User: How does a binder grip a site where a few greasy side chains lie among acids and lysines? My target is a glyoxalase/fosfomycin resistance/dioxygenase domain-containing protein from Weeksellaceae.

Target: MITDIIAKLPMRQKELTSDFYKKLGFTVFGNEFDHYLMLQKDDLQLHFFEFKNLVPDENYGQIYIRTTSIENLYNSFIENKVPIHSNGNLAEKPWGQKEFSILDPDNNLITFGETLN

Starting 76-residue minibinder: GLELTFERDDDGYRISEALDENGDYSVVVFAYLSDDEDEIFAVAYIFDADGNAITLDFNNDVSLDDIVEAIEEVIN

Modelled complex:
């Protein structure tokens, strides 16, 4: 039986990525490795592998995070100075989701979505 | 003026403080500097009064003074 699926995204510098995602409410967990970072928020995990020569404009790393109360989350990110992606302001989408997105320091695209009811 | 605050931890210097300006801008810098400053990585987010962010990306080819100058060029 499969028990989990976990995204792995590239990062150029571990401490910088850790500091950014701490503003999103993630914490470092598990074993500490020099070239790998493991983050947790609630029951969710997100991992990063080191890629020092990454060119951010060439990064296609993406994840989609489902949420409830997306307006509260969006407002919290604004209050905590988390930059909303310029093309990713909070909006209702034709595929039945309310969404916003951010770019992390390495241009990984993080989209947050809540199902419209 | 712009005031950057440096925090030191076990791995080296970090510039992770938001600077509050008396004016139209605020700035957040995510940065890592190794103990001997051989590695410098930084991303600065400069927020205008409407909350729009300008992003500046810095790598090992820059100094701390270069980072400060680049931010000040945007806000001045």
């Amino acid at each position: 039986m499969i028990t989990d699926i976990i995204a792995k995204l590239p990062m150029r510098q571990k401490e910088l990525t850790s500091d950014f995602y701490k503003k999103l409410g993630f914490t470092v967990f598990g074993n500490e490795f020099d070239h790998y970072l493991m983050l947790q928020k609630d029951d969710l995990q997100l991992h990063f592998f080191e890629f020092k020569n990454l060119v951010p404009d060439e990064n296609y790393g993406q994840i989609y995070i489902r949420t409830t109360s997306i307006e509260n989350l969006y407002n919290s990110f604004i209050e905590n100075k988390v930059p909303i992606h310029s093309n990713g302001n909070l909006a209702e989408k034709p595929w039945g989701q309310k969404e916003f997105s951010i770019l992390d320091p390495d241009n990984n695209l993080i989209t947050f979505g809540e199902t419209l009811n | 003026g712009l005031e950057l605050t440096f925090e030191r931890d076990d791995d080296g210097y970090r510039i992770s403080e938001a600077l509050d300006e008396n004016g139209d801008y605020s700035v957040v810098v995510f940065a890592y500097l190794s103990d001997d400053e051989d590695e410098i990585f930084a991303v600065a987010y400069i927020f205008d009064a409407d909350g729009n962010a300008i992003t500046l990306d810095f790598n090992n080819d820059v100094s701390l003074d270069d980072i400060v100058e680049a931010i000040e060029e945007v806000i001045n």

Model: It has to cover the nonpolar patch, the target's Leu16, Phe20, Pro83 and Pro105, while accommodating charged neighbors such as Asp19, Lys23 and Lys81. This binder approaches with a β-sheet. All structures and outcomes here are computed, so real binding may differ.

User: Call the best design so far the template. How does the first trial, F30W/A31M, compare with it?

Model: It probably underperforms by far, with no reliable binding position. Binder Phe30 lies against the target's Leu16, Asp19, Phe20 and Lys23, where tryptophan may be too bulky. Ala31 has no steady contact, but its mutation could also contribute.

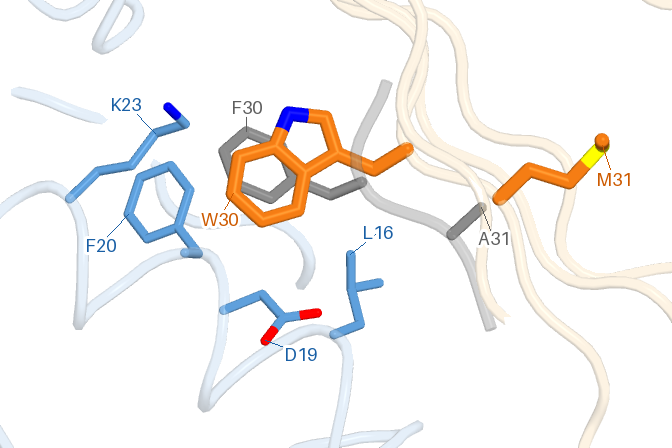
F30W/A31M beside target Leu16, Asp19, Phe20 and Lys23, with old side chains gray, new ones orange and target residues blue. In every panel, a dashed line is a polar contact in that particular model; the description keeps to bonds found in a majority of the models.

User: Does Y32Q/F47Y improve predicted affinity?

Model: No, predicted affinity drops sharply, and the binder's placement becomes uncertain. Glutamine removes the ring resting on target Gln13 and Glu15. Tyrosine adds a hydroxyl where Phe47 meets target Lys81, Val82 and Pro83, possibly burying it without a partner.

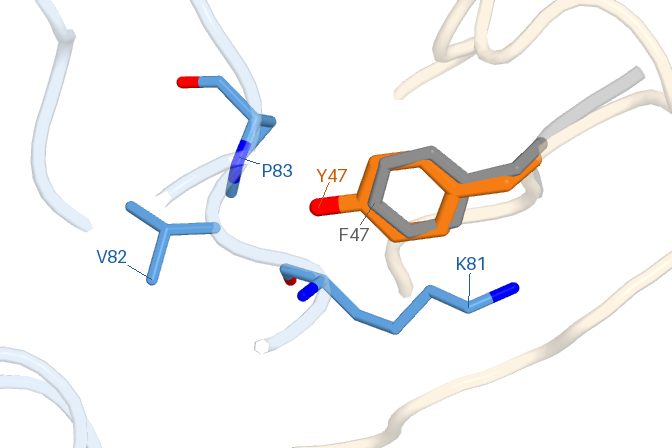
F47Y, overlaid on the earlier design's pose, near target Lys81, Val82 and Pro83.

User: Is the binder predicted to bind better with Y32L/Y45M?

Model: No, much worse, with no convincing complex. Binder Tyr32 loses its ring again, as does Tyr45, which covers target Phe20 and Pro83. Both replacements are hydrophobic, suggesting that greasiness alone cannot replace a tyrosine at one or both positions.

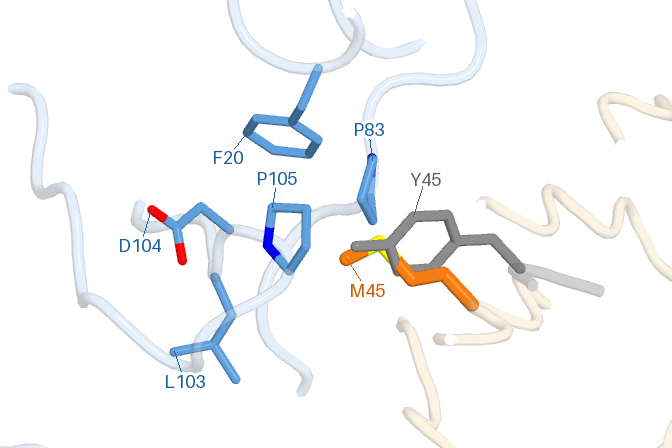
Y45M near target Phe20, Pro83 and Pro105.

User: What would you expect from R14G/S26D?

Model: Expect much stronger binding, so this becomes the template. On strand 2, Asp26 replaces serine's hydrogen bond to target Lys81 with a salt bridge. On strand 1, Gly14 only grazes target Asp19, giving up arginine's salt bridge, but binder Ile15 now reaches Asp19, and Tyr32 hydrogen-bonds to it and touches target Leu16.

Binder Glu39 and Val43 lose target Lys52 and Pro105, respectively. Removing the long arginine may let the sheet settle differently, though neither mutation is tried alone.

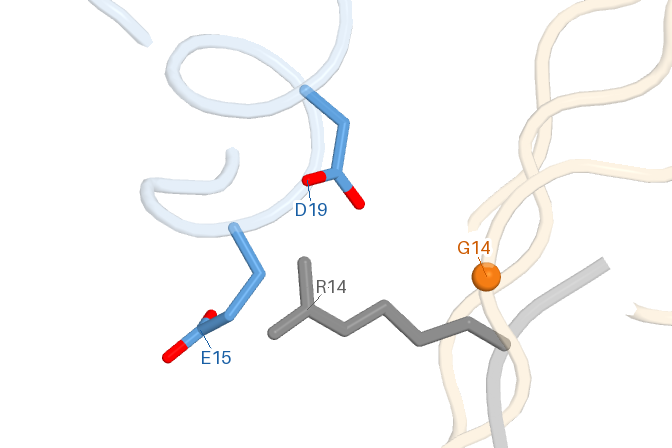
R14G beside target Glu15 and Asp19.

User: True or false: F30R/F41Q is predicted to favor binding.

Model: False; it should strongly disfavor binding, and no dependable arrangement emerges. Binder Phe30 covers target Leu16 and Phe20, while Phe41 touches target Arg12, Gln13 and Leu16. Polar replacements probably leave that nonpolar surface poorly covered.

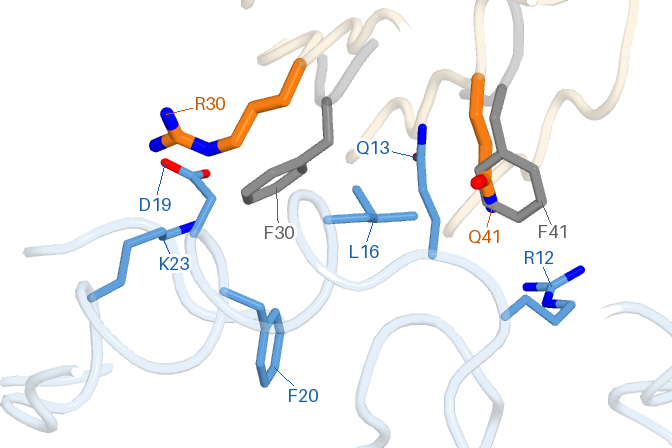
F30R/F41Q near target Arg12, Gln13, Leu16, Asp19, Phe20 and Lys23.

User: Evaluate F41S/A53M against the template.

Model: It probably falls far short, without a trustworthy fit. Serine is likely too small to replace Phe41 against target Arg12, Gln13 and Leu16, and methionine may crowd target Pro83, which Ala53 already touches.

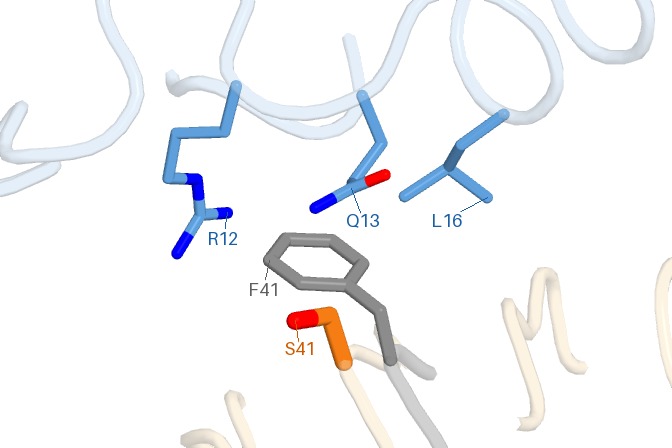
F41S near target Arg12, Gln13 and Leu16.

User: Tell me whether E17W/D26Y/V28Y/F30W raises predicted affinity.

Model: No, it falls steeply, leaving the complex unresolved. Binder Glu17 and Asp26 lose the charges that pair with target Lys23 and Lys81. Larger side chains also replace Val28, beside Lys81, and Phe30. Lost salt bridges and crowding are both plausible causes.

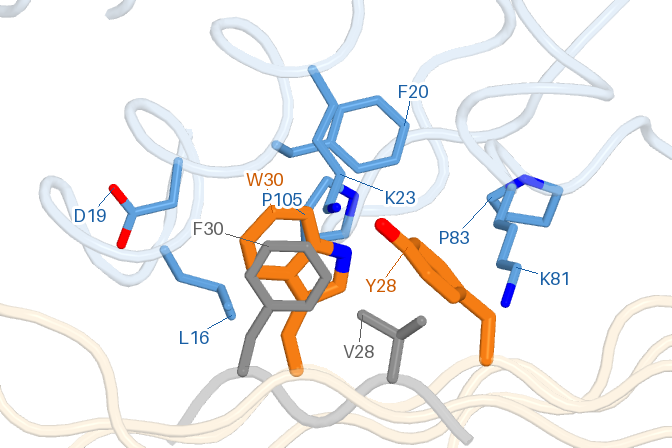
F30W and V28Y near target Leu16, Phe20, Lys23 and Lys81.

User: Should the binder bind better with F30Y/F41Y/V43I/G51N?

Model: Yes, better in the prediction, and all four mutations enter the template. Tyr30 keeps phenylalanine's contacts, and its hydroxyl may suit the charged surroundings. Ile43 holds target Leu16 and extends to Pro105, while Asn51 reaches target Ile78, which glycine did not. Tyr41 retains only target Gln13. Wider coverage may explain the gain, but no single mutation can be credited.

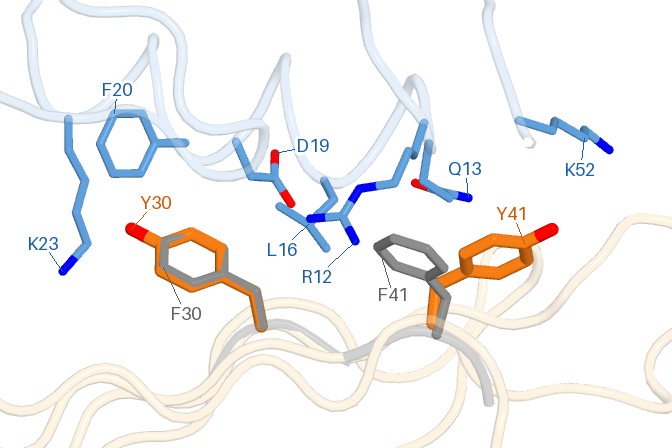
F30Y and F41Y near target Gln13, Leu16, Asp19, Phe20 and Lys23.

User: What would you expect if V28D/Y30W were applied?

Model: Expect much weaker binding, likely. Trp30 touches the same residues as tyrosine. Asp28 gives up valine's contact with target Lys81 and pairs with Lys23, which binder Glu17 loses, so one salt bridge merely replaces another. Binder Tyr45 also leaves target Phe20, and Phe47 leaves target Val82, suggesting loosened packing.

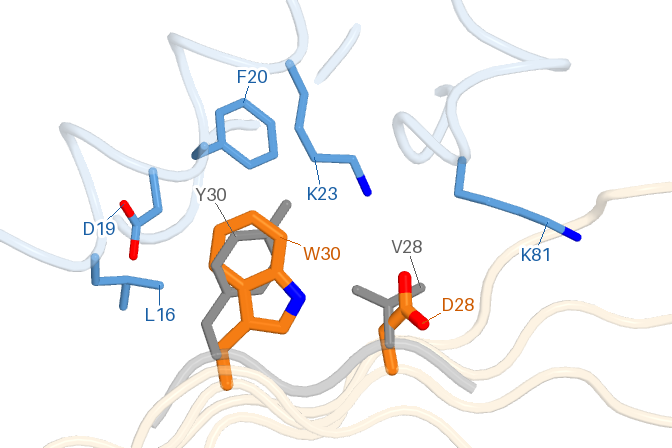
Y30W/V28D near target Leu16, Asp19, Phe20, Lys23 and Lys81.

User: True or false: Y30F/Y32H/Y41D/Y45S is expected to favor binding.

Model: False; the prediction is far worse and finds no settled position. Phe30 served in earlier templates, so the other mutations are likelier causes. They replace the tyrosines that hydrogen-bond to target Asp19, touch Gln13, and cover Phe20 and Pro83 with smaller polar residues.

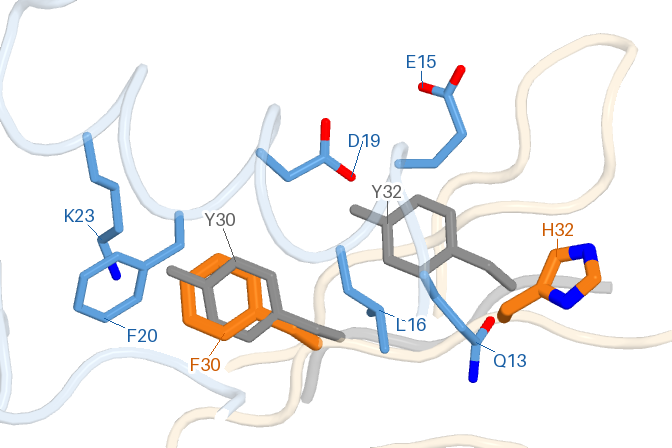
Y30F and Y32H near target Gln13, Glu15, Leu16, Asp19, Phe20 and Lys23.

User: How does A49K/D66E compare with the template?

Model: It probably outperforms it, and both mutations are carried forward. Neither binder position, 49 in a loop or 66 in the helix, steadily touches the target before or after. The contacts do not explain this gain.

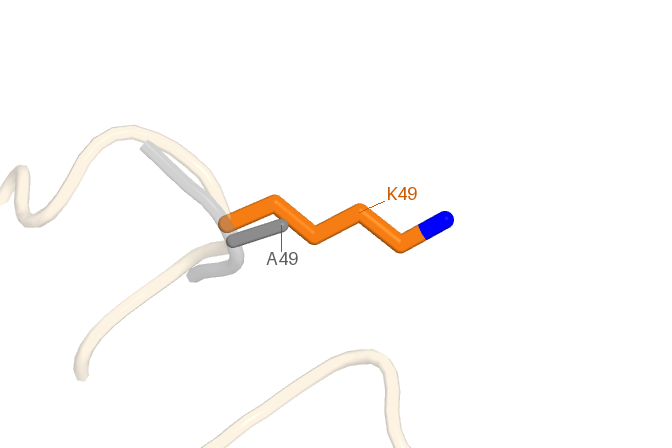
A49K, with no target residue close enough to draw.

User: Does I15V/A31F improve predicted affinity?

Model: No, a large drop is predicted. The shorter Val15 keeps target Asp19 but loses Lys23, and Phe31 only brushes target Leu16. Binder Tyr13 now presses on target Glu15 and Leu16, while Tyr32 loses Glu15 and its hydrogen bond to Asp19. The added ring may be displacing its neighbors.

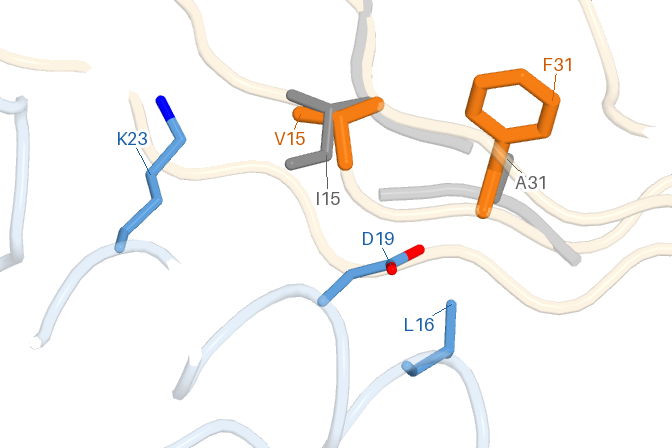
I15V/A31F near target Leu16, Asp19 and Lys23.

User: Is binding predicted to be better with D26S/D35N/I43V/A53V?

Model: No, worse. Ser26 still touches target Lys81 but forms no salt bridge, and Val43 only skims the target's Leu16 and Pro105, along with Arg12. Val53 keeps target Pro83, and position 35 stays out of contact. Binder Ile15 loses target Lys23, while Asp36 gains a salt bridge to target Lys52, apparently too little compensation.

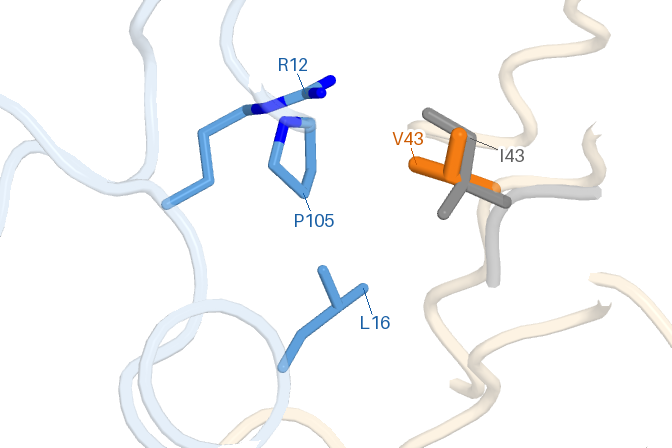
I43V near target Arg12, Leu16 and Pro105.

User: What would you expect from D11E/D26E/I43N/Y45L?

Model: Expect far weaker binding, with no credible placement. Both acids keep their charge but lengthen, one beside target Glu15 and the other beside Lys81. The likelier trouble is on strand 3, where polar asparagine replaces isoleucine against target Leu16 and Pro105, and leucine removes the ring over Phe20 and Pro83.

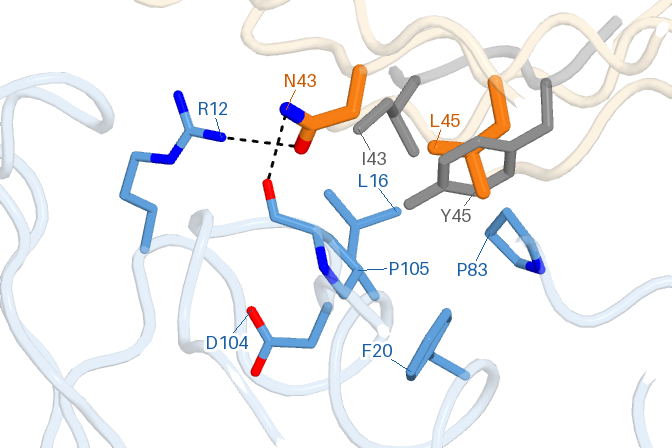
I43N and Y45L near target Leu16, Phe20, Pro83 and Pro105.

User: True or false: I15V/N52K should favor binding.

Model: False; predicted binding is about the same, so the template stays. Val15 again keeps target Asp19 and loses Lys23, and binder position 52 has no lasting contact either way. This suggests I15V alone does not account for the drop seen with A31F.

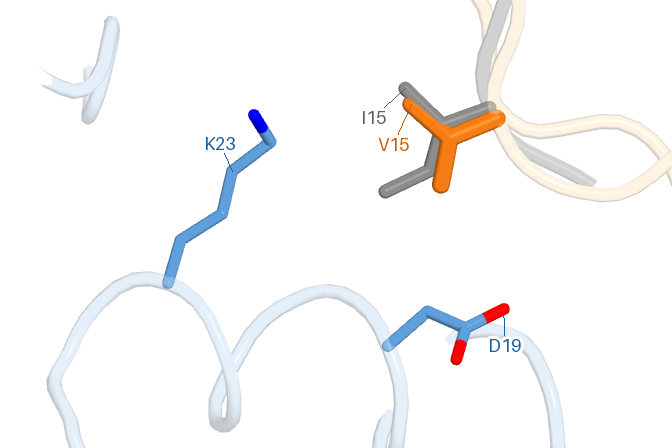
I15V beside target Asp19 and Lys23.

User: Evaluate D11N/I15V against the template.

Model: It probably matches the template, which is kept. Asn11 removes a negative charge near target Glu15 but also loses that contact, and Val15 touches only target Asp19. The repulsion may be mild, or its relief offset by lost packing.

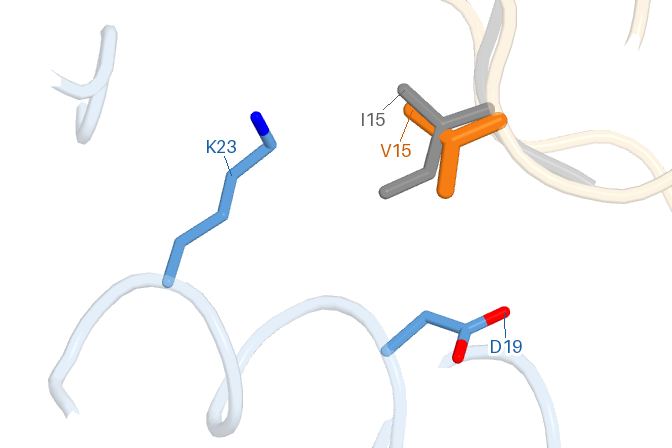
I15V near target Asp19 and Lys23.

User: Does Y13S/A31F improve predicted affinity?

Model: No, it is expected to hold steady, and the template is unchanged. Ser13 touches target Glu15 and hydrogen-bonds to Asp19, whereas Tyr13 had no steady contact. Phe31 again grazes target Leu16, while binder Tyr32 loses Leu16 and Ile15 loses target Lys23. Since A31F fares much worse with Tyr13 present, the small serine may make room for it.

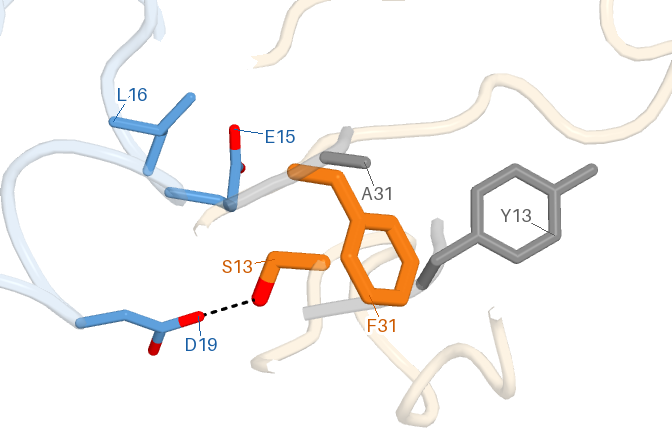
Y13S/A31F near target Glu15, Leu16 and Asp19, with the old binder overlaid on the new pose.

User: Which design is best overall?

Model: The one carrying R14G/S26D/F30Y/F41Y/V43I/A49K/G51N/D66E. Its predicted binding is far better than the starting design's, and its interface is modelled with confidence.

Final design: GLELTFERDDDGYGISEALDENGDYDVVVYAYLSDDEDEIYAIAYIFDKDNNAITLDFNNDVSLDEIVEAIEEVIN

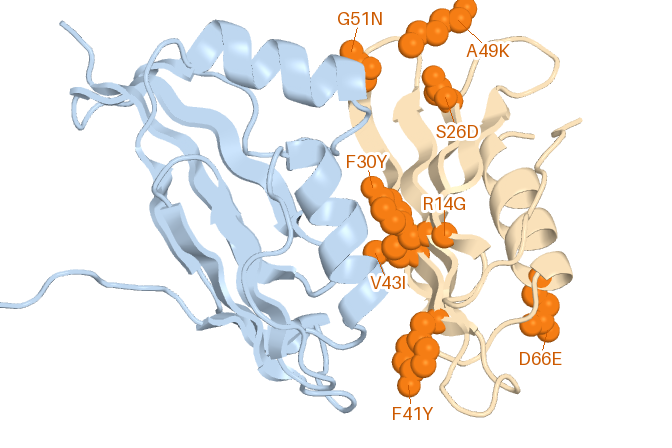
The final complex, with the target pale blue, the binder pale orange and side chains that differ from the start as orange spheres.

User: What does this target want from a binder?

Model: The predictions favor an aromatic sheet face, though the mutations come in groups and individual roles are inferred. Binder position 30 suits tyrosine or phenylalanine over target Leu16 and Phe20. Binder Tyr32 hydrogen-bonds to target Asp19, Tyr41 meets Gln13, and Tyr45 and Phe47 cover the region around Pro83. Isoleucine at 43 spans target Leu16 and Pro105.

Around that core, they favor acids facing the target's basic residues: binder Glu17 with Lys23, Asp26 with Lys81 and Asp57 with Arg12. The best design also has glycine at 14, valine at 28 beside target Lys81, and asparagine at 51 against target Ile78.

They argue against tryptophan at 30, nonaromatic replacements for the core rings, a smaller or polar residue at 43, and phenylalanine at 31 while Tyr13 remains. A new salt bridge appears to offer little when it comes with looser nonpolar packing.